# Changing a nanobody against a YraN family protein

The target is a YraN family protein from Adlercreutzia.

Target sequence: MDKFTSRAFEASEMFLIRRGYEIIERTWKANDGEGPVGIIAKEDNAIVFVTVKSRKAKDKGFPESTATREELEAFAIDWLSSNETECVDCPVRFDVIALILVSPDRAMIRHHINAISAGCDIDSEEE

Starting nanobody, numbered sequentially along the chain: QVQLVETGGGLVQPGGSLRLSCTASGFTSDDDFMTWYRQAPGKQRELVAVIGGSGGVTNYTDSVRGRFTISRDNTKNMVYLQMNSLKPEDTAVYYCNVYGTGSWGQGTQVTVSS

A model of the two together, with the target as the first chain:
Amino acid sequence: MDKFTSRAFEASEMFLIRRGYEIIERTWKANDGEGPVGIIAKEDNAIVFVTVKSRKAKDKGFPESTATREELEAFAIDWLSSNETECVDCPVRFDVIALILVSPDRAMIRHHINAISAGCDIDSEEE
Amino acid sequence: QVQLVETGGGLVQPGGSLRLSCTASGFTSDDDFMTWYRQAPGKQRELVAVIGGSGGVTNYTDSVRGRFTISRDNTKNMVYLQMNSLKPEDTAVYYCNVYGTGSWGQGTQVTVSS
């Protein structure tokens, strides 16, 4: 994993901590940034599965997550089944943090709370 | 204020089958995970099965894997548990739950006579 990618995850962790989240797991370190979820955090009593996407060139806009709903659900169900002592029957949320890495020390950050990738979910919208 | 009503329990001989149903009301999100738990007399409530909001992702406790199947119909706000090859140790009150809400119904009794 390159230096910019690891900095994107680290910046995302700091962003969440500053907003009062507790970091439960830095899954990006265990899977070398390869999984659909990079960070597992807690906000109040909710378990938040965070997908992190980064891009180096800001003139292309913010990156979009490509993770499907099924990939995120599979990750979360597997994690919750293995980690029941961390939180029993806690609400679950899927967030996306999108970053534009402007320089080694600067990133533009957007946090999409309770988001699922629209480009990967072509089933029907549930209303 | 999720309300849950479990049905379909009963008395069955070992090796038999039952299909449990759960109706959820007050439930506002099809993205929520749905679960079945069970509690035998004198034991703690244990997770049996979980299903994701899309219905394509499931997991099971090891003792029922391959015998039980969880499914859902979001158009009817229904969750099902198909229980095959039932054993006396499956005897319990079965509860459905919207994961993360802490809300429980009265459950439905399943008794497998030995």

All structures and binding effects described here are predicted by computer, not measured.

## Tyrosine in place of Ser54, phenylalanine in place of Asn59

What do two aromatic rings do in the nanobody's CDR2?

Result: Computed binding goes down sharply, and the mutant has no reliable docking position. Ser54 originally hydrogen-bonds to target Glu73, while Asn59 lies against target Ile77 and hydrogen-bonds to Ser81. The rings may be too bulky for these polar contacts, though either change could be responsible. The starting sequence remains the working design.

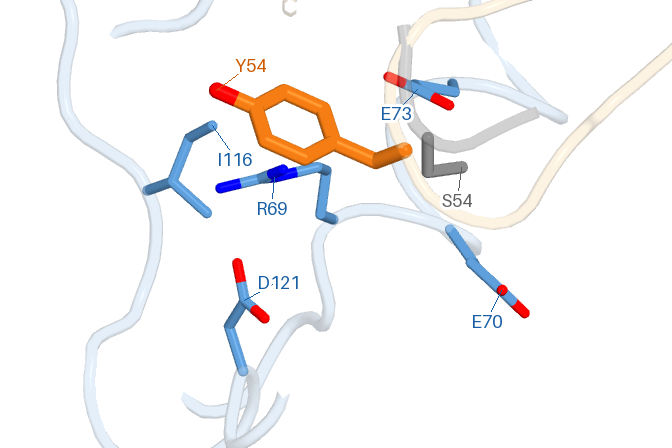
Tyrosine in place of Ser54, overlaid on the earlier pose near target Glu70 and Glu73, with the old side chain gray, the new one orange and target residues blue. The close-ups each come from a single predicted structure, whose polar contacts are dashed; the text follows the consensus of the predictions, so the two can differ.

## Tyrosine in place of Asp32

Does trading an acid for a ring in CDR1 matter?

Result: Predicted binding is essentially unchanged. Neither side chain makes steady contact with the target, which probably explains the indifference. Asp32 stays.

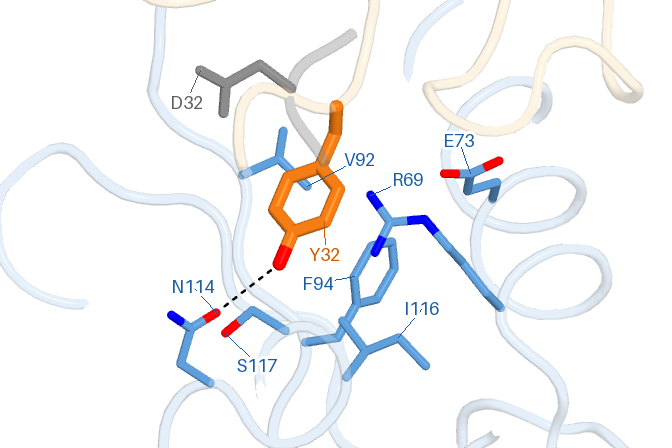
Tyrosine in place of Asp32, with target Arg69, Glu73 and Phe94.

## Methionine in place of Tyr99

How does a flexible side chain compare with a ring in CDR3?

Result: The change is expected to help. Tyr99 rests against target Leu80, Asp89 and Val92 and hydrogen-bonds to the Asp89 backbone. Methionine keeps only the Leu80 contact, but other nanobody residues gain: framework Tyr37 meets target Val88 and bonds to its backbone, and the Thr101 backbone bonds to target Asp89. A slimmer side chain may let its neighbors settle against this target loop. Met99 joins the working design.

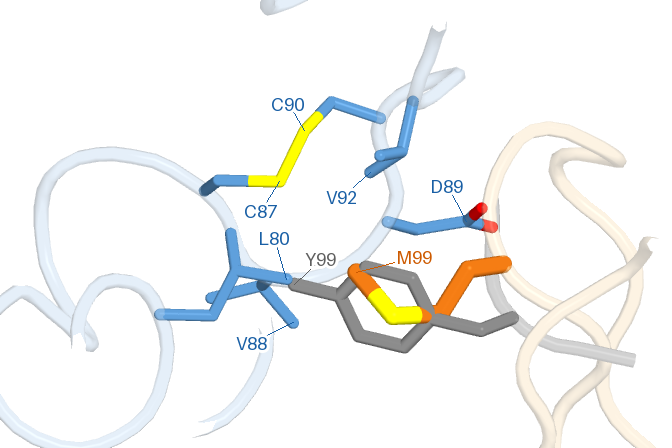
Methionine in place of Tyr99, with target Leu80, Val88, Asp89 and Val92.

## Lysine in place of Gly52, arginine in place of Asn97

What comes of adding positive charge to CDR2 and CDR3?

Result: The pair is computed to be strongly unfavorable, with no dependable pose. In the working design, Gly52 only grazes target Glu73 and Ile77, and Asn97 hydrogen-bonds to target Asp89. Positive charges might seem suited to those acids, but one or both long side chains may lack room. Neither is kept.

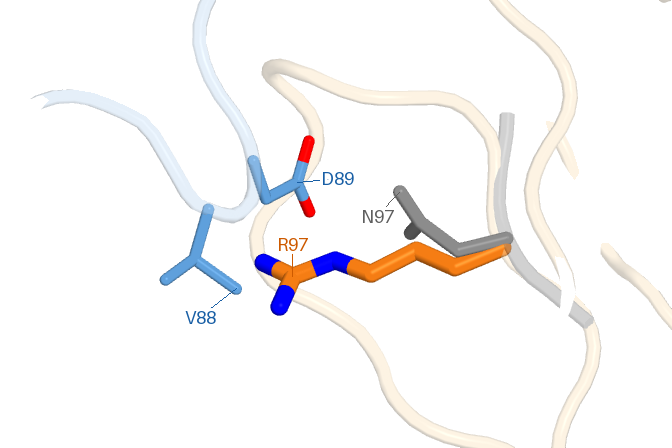
Arginine in place of Asn97, overlaid on the earlier pose beside target Val88 and Asp89.

## Leucine in place of Gly52, serine in place of Gly100

What happens when these CDR2 and CDR3 glycines acquire side chains?

Result: Predicted binding is greatly reduced, and the mutant finds no convincing placement. The Gly100 backbone normally hydrogen-bonds to target Asp89 and the Cys90 backbone, a close approach that may need glycine's flexibility. Leucine could also be too large beside target Glu73 and Ile77. The two effects cannot be separated, and both glycines stay.

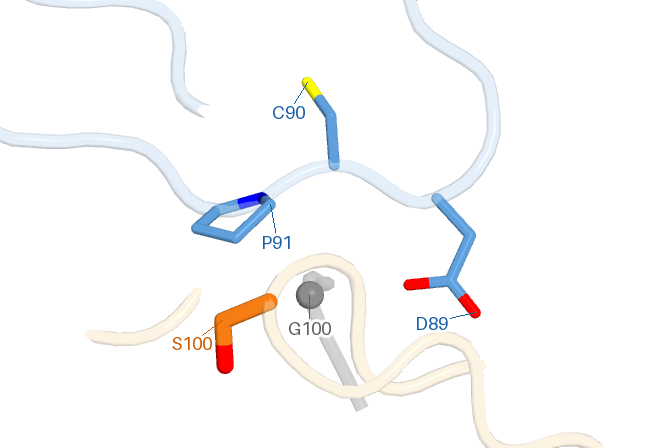
Serine in place of Gly100, overlaid on the earlier pose near target Asp89, Cys90 and Pro91.

## Arginine in place of Gly53, threonine in place of Ser54

How do larger residues fare at the tip of CDR2?

Result: The pair is predicted to be harmless, but brings no clear gain. Both positions keep their hydrogen bonds to target Glu73, with threonine retaining serine's hydroxyl. Thr54 also leans on Glu73 and Arg53 reaches target Ala118, but these additions apparently count for little. The working design stays as it is.

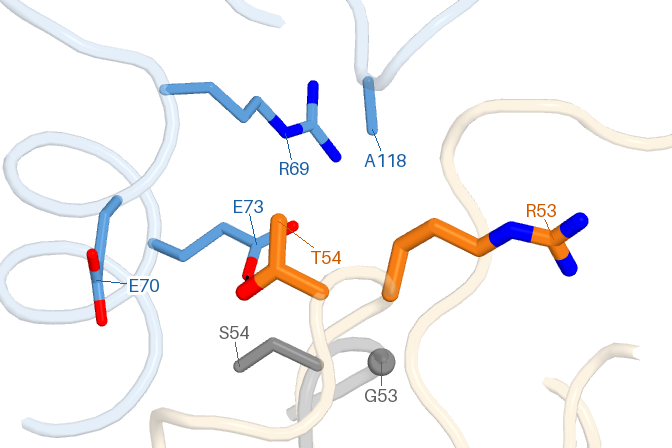
Arginine in place of Gly53 and threonine in place of Ser54, with target Glu73 and Ala118.

## Phenylalanine in place of Met99

What does a ring without tyrosine's hydroxyl do at this CDR3 position?

Result: It is expected to hurt badly. Phenylalanine touches target Val88 and Val92 as well as methionine's partner, Leu80. However, nanobody Tyr37, Asn59 and Gly100 lose hydrogen bonds to target Val88, Ser81 and Asp89, respectively. The rigid ring seems to gain its contacts at its neighbors' expense, so Met99 stays.

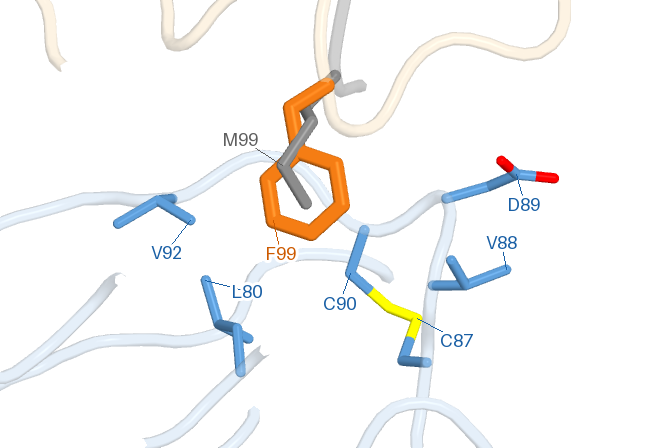
Phenylalanine in place of Met99, with target Leu80, Val88 and Val92.

## Serine in place of Thr58 and of Thr101

Does removing a methyl group from both CDR2 and CDR3 make a difference?

Result: Computed binding goes up. Position 58 still just brushes target Ile77, and the backbone at 101 still bonds to target Asp89. Nanobody Asn59 even loses its hydrogen bond to target Ser81, so the contacts do not explain the gain. Both serines are carried forward.

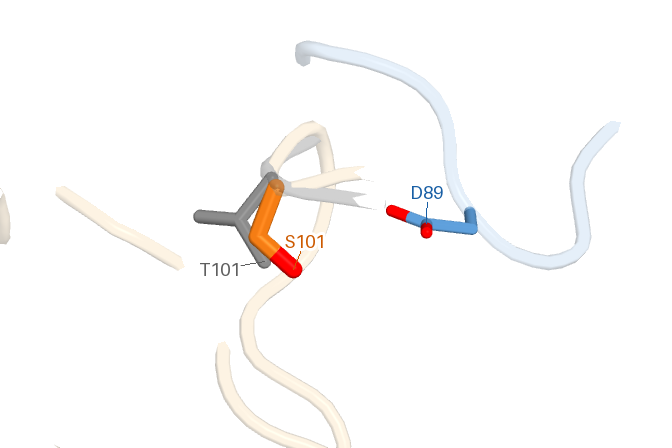
Serine in place of Thr101, beside target Asp89.

## Valine in place of Gly52, leucine in place of Val57

How does CDR2 respond to more hydrophobic bulk?

Result: Predicted binding is improved. Val52 sits against target Glu73, which glycine hardly reached. Leu57 keeps the contact with target Ala74 but gives up those with Glu70 and Ile77.

Elsewhere, nanobody Tyr37 gains a hydrogen bond to the target's Asp89 backbone and Thr61 meets target Glu84. Some backbone hydrogen bonds disappear, and nanobody Glu46 comes close to the like-charged Glu84. Compact valine may fill space that lysine and leucine would overfill, although no mutant tests position 52 alone. Both changes enter the working design.

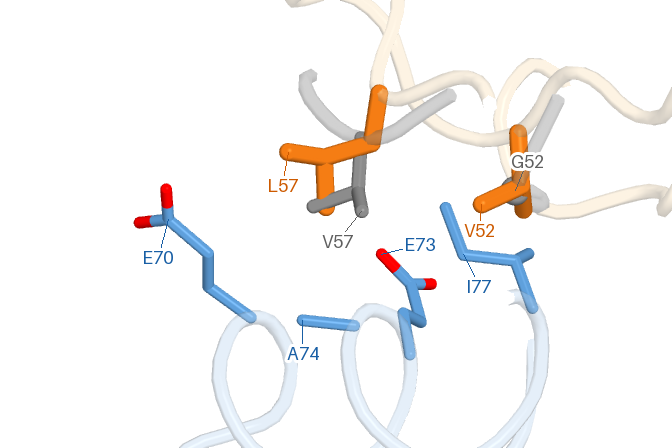
Valine in place of Gly52 and leucine in place of Val57, with target Glu73, Ala74 and Ile77.

## Arginine in place of Phe33

What if this CDR1 ring becomes a charged side chain?

Result: The change is predicted to be very harmful, leaving no trustworthy pose. Phe33 nestles among target Glu73, Ala76, Ile77, Leu80, Val92 and Phe94. Apart from Glu73 this patch is hydrophobic, and arginine probably cannot replace the ring's broad nonpolar surface. Phe33 stays.

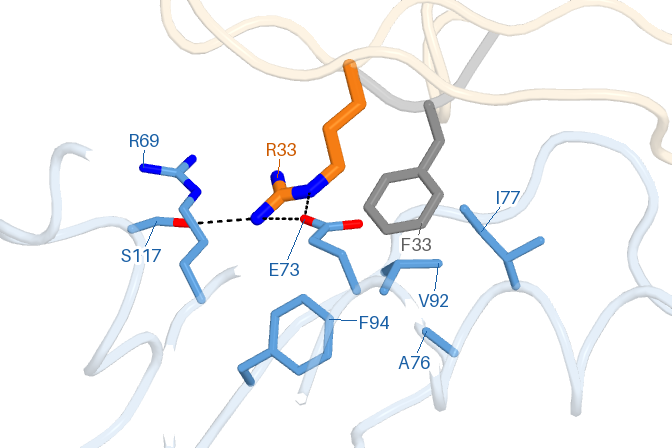
Arginine in place of Phe33, with target Glu73, Ile77, Val92 and Phe94.

## Tyrosine in place of Asp32, threonine in place of Ser101

How does the CDR1 tyrosine fare alongside a return to threonine in CDR3?

Result: Computed binding goes down. Tyr32 now reaches target Ala118, and Thr101 keeps the backbone bond to target Asp89. But nanobody Met99 loses touch with target Val92, and Gly100 loses its bond to the Asp89 backbone. Since Tyr32 alone was neutral in an earlier design, threonine is the likelier cause, though this is not certain. Neither is kept.

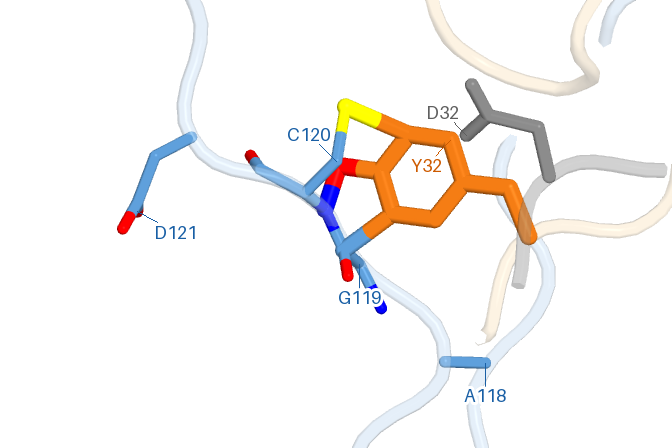
Tyrosine in place of Asp32, near target Ala118 and Gly119.

## Leucine in place of Met99

Can a branched side chain stand in for methionine in CDR3?

Result: Predicted binding is about the same. Leucine only skims target Leu80 and Val92, where methionine sits firmly, but framework Leu47 gains a contact with Leu80 that may compensate. Met99 remains.

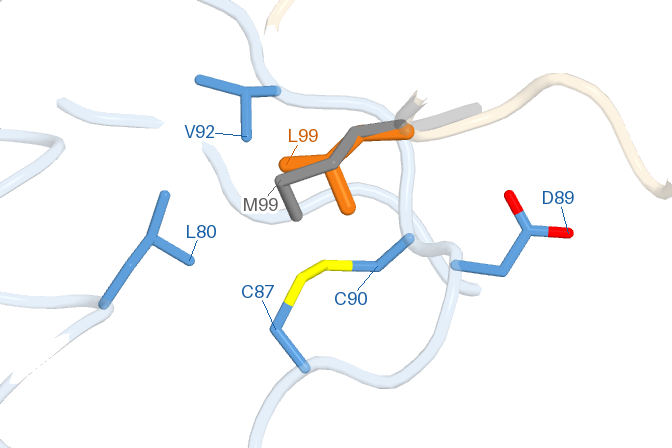
Leucine in place of Met99, with target Leu80 and Val92.

## Glycine in place of Phe33, threonine in place of Ser58

What follows from removing the CDR1 ring while restoring a CDR2 threonine?

Result: Computed binding drops steeply, and no settled pose emerges. Position 58 has little contact with the target and held threonine in earlier, well-docked designs. The likelier culprit is glycine, which leaves nothing to cover the hydrophobic patch around target Ile77, Leu80 and Phe94. Both changes are dropped.

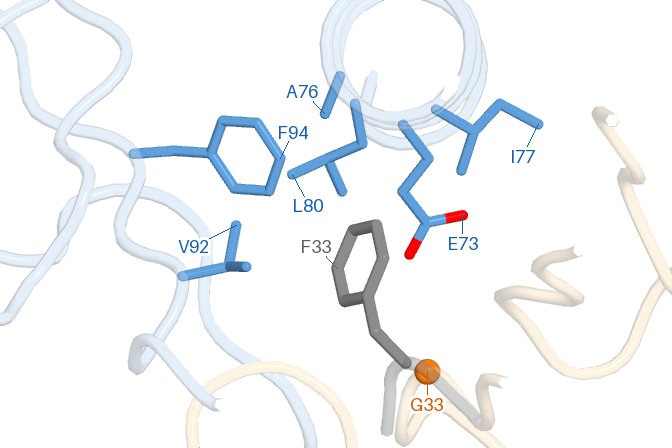
Glycine in place of Phe33, overlaid on the earlier pose near target Ile77, Leu80 and Phe94.

## Phenylalanine in place of Leu57, serine in place of Val98

What is the effect of a larger CDR2 residue and a smaller CDR3 one?

Result: Together they are computed to be highly unfavorable. Phe57 adds target Glu70 to leucine's Ala74 contact, and position 98 stays at the fringe of target Asp89. These contacts do not account for the loss. Val98 might support the nanobody's own loop, but neither change is tested alone, and neither is kept.

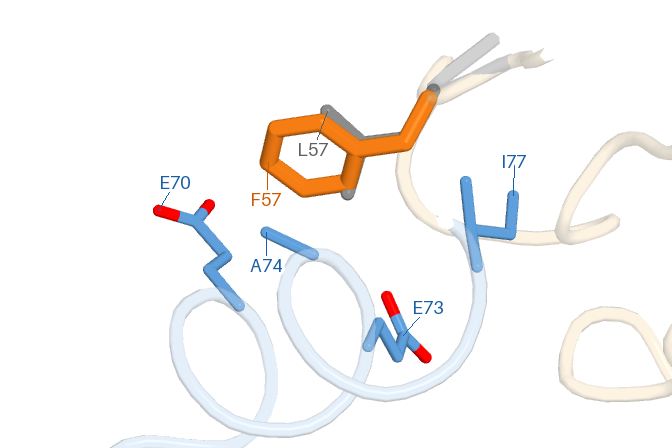
Phenylalanine in place of Leu57, with target Glu70 and Ala74.

## Tyrosine in place of Asn59

What does a longer hydrogen-bonding side chain do in CDR2?

Result: Predicted binding is much reduced. Tyrosine keeps asparagine's contacts with target Ile77 and Ser81 and adds a hydrogen bond to Glu84. Meanwhile, nanobody Thr61 loses Glu84, and Tyr37 loses its bond to the target's Asp89 backbone. The ring may push the framework away from the target. Asn59 stays.

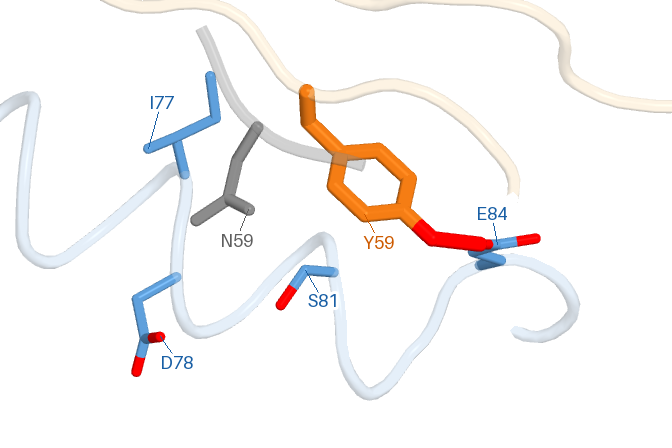
Tyrosine in place of Asn59, with target Ile77, Ser81 and Glu84.

## Valine in place of Asn59, glutamate in place of Gly102

How does a nonpolar CDR2 residue work with an acid in CDR3?

Result: The pair is expected to hurt severely, and the mutant's position on the target becomes uncertain. The Gly102 backbone normally bonds to target Asp89, which could repel a glutamate. Valine also removes a polar group beside target Ser81. Either could matter, and the working design is retained.

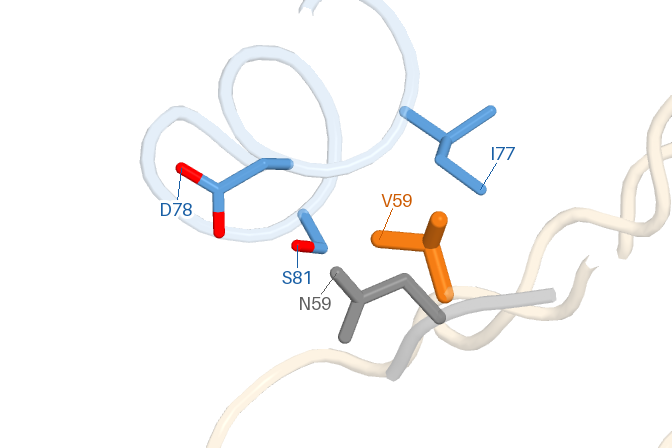
Valine in place of Asn59, overlaid on the earlier pose near target Ile77 and Ser81.

## Glycine in place of Met99

Does this CDR3 position need a side chain?

Result: Removing it is predicted to be harmful. Glycine gives up methionine's contacts with target Leu80 and Val92 and only grazes Asp89, Cys90 and Pro91. Nanobody Leu47 reaches Leu80, as in the leucine mutant, but that seems insufficient without some hydrophobic bulk at 99. Met99 stays.

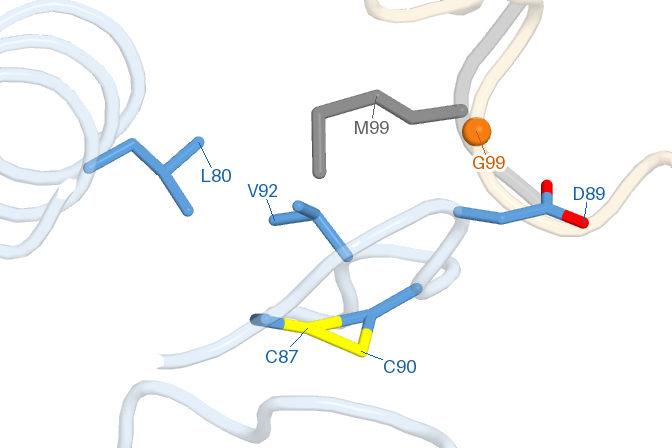
Glycine in place of Met99, with target Leu80, Asp89 and Val92.

## The final design and what the target favors

The best design carries Val52, Leu57, Ser58, Met99 and Ser101. Its predicted binding is greatly improved over the start, and its interface is modelled with confidence.

Final sequence: QVQLVETGGGLVQPGGSLRLSCTASGFTSDDDFMTWYRQAPGKQRELVAVIVGSGGLSNYTDSVRGRFTISRDNTKNMVYLQMNSLKPEDTAVYYCNVMGSGSWGQGTQVTVSS

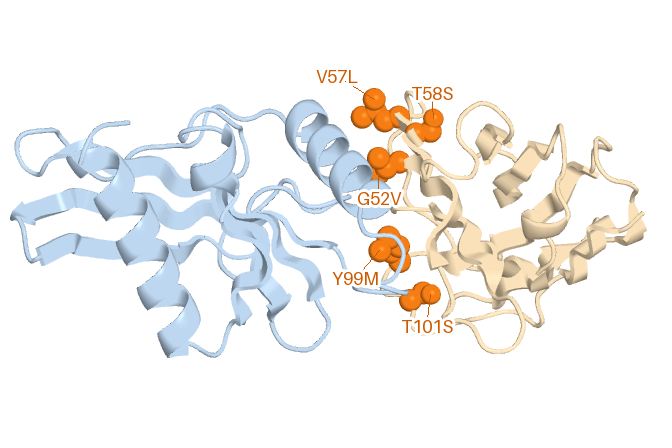
The final complex, with the target pale blue, the nanobody pale orange and side chains that differ from the start as orange spheres.

The predictions favor covering the target's hydrophobic patch, where helical Ala76, Ile77 and Leu80 meet strand residues Val92 and Phe94. Nanobody Phe33 supplies the ring for this. Beside it, position 99 does best with a medium, nonaromatic hydrophobic residue, methionine or leucine.

Target Asp89 is the main polar anchor, held by nanobody Asn97 and the backbone of Gly100, Ser101 and Gly102, with framework Tyr37 and Trp104 against the same target loop. Small residues at 100 to 102 appear safest. Along the target helix, the predictions favor Val52 and Leu57 as a pair, and modest, polar Asn59 against Ile77 and Ser81.

They argue against charge or glycine at 33, rings at 59 or 99, and glycine at 99. Long side chains at 52 or 97 and an acid at 102 are also suspect, though tested only in pairs. An extra contact is seldom enough to raise predicted binding when it disturbs the hydrogen bonds around target Val88 and Asp89.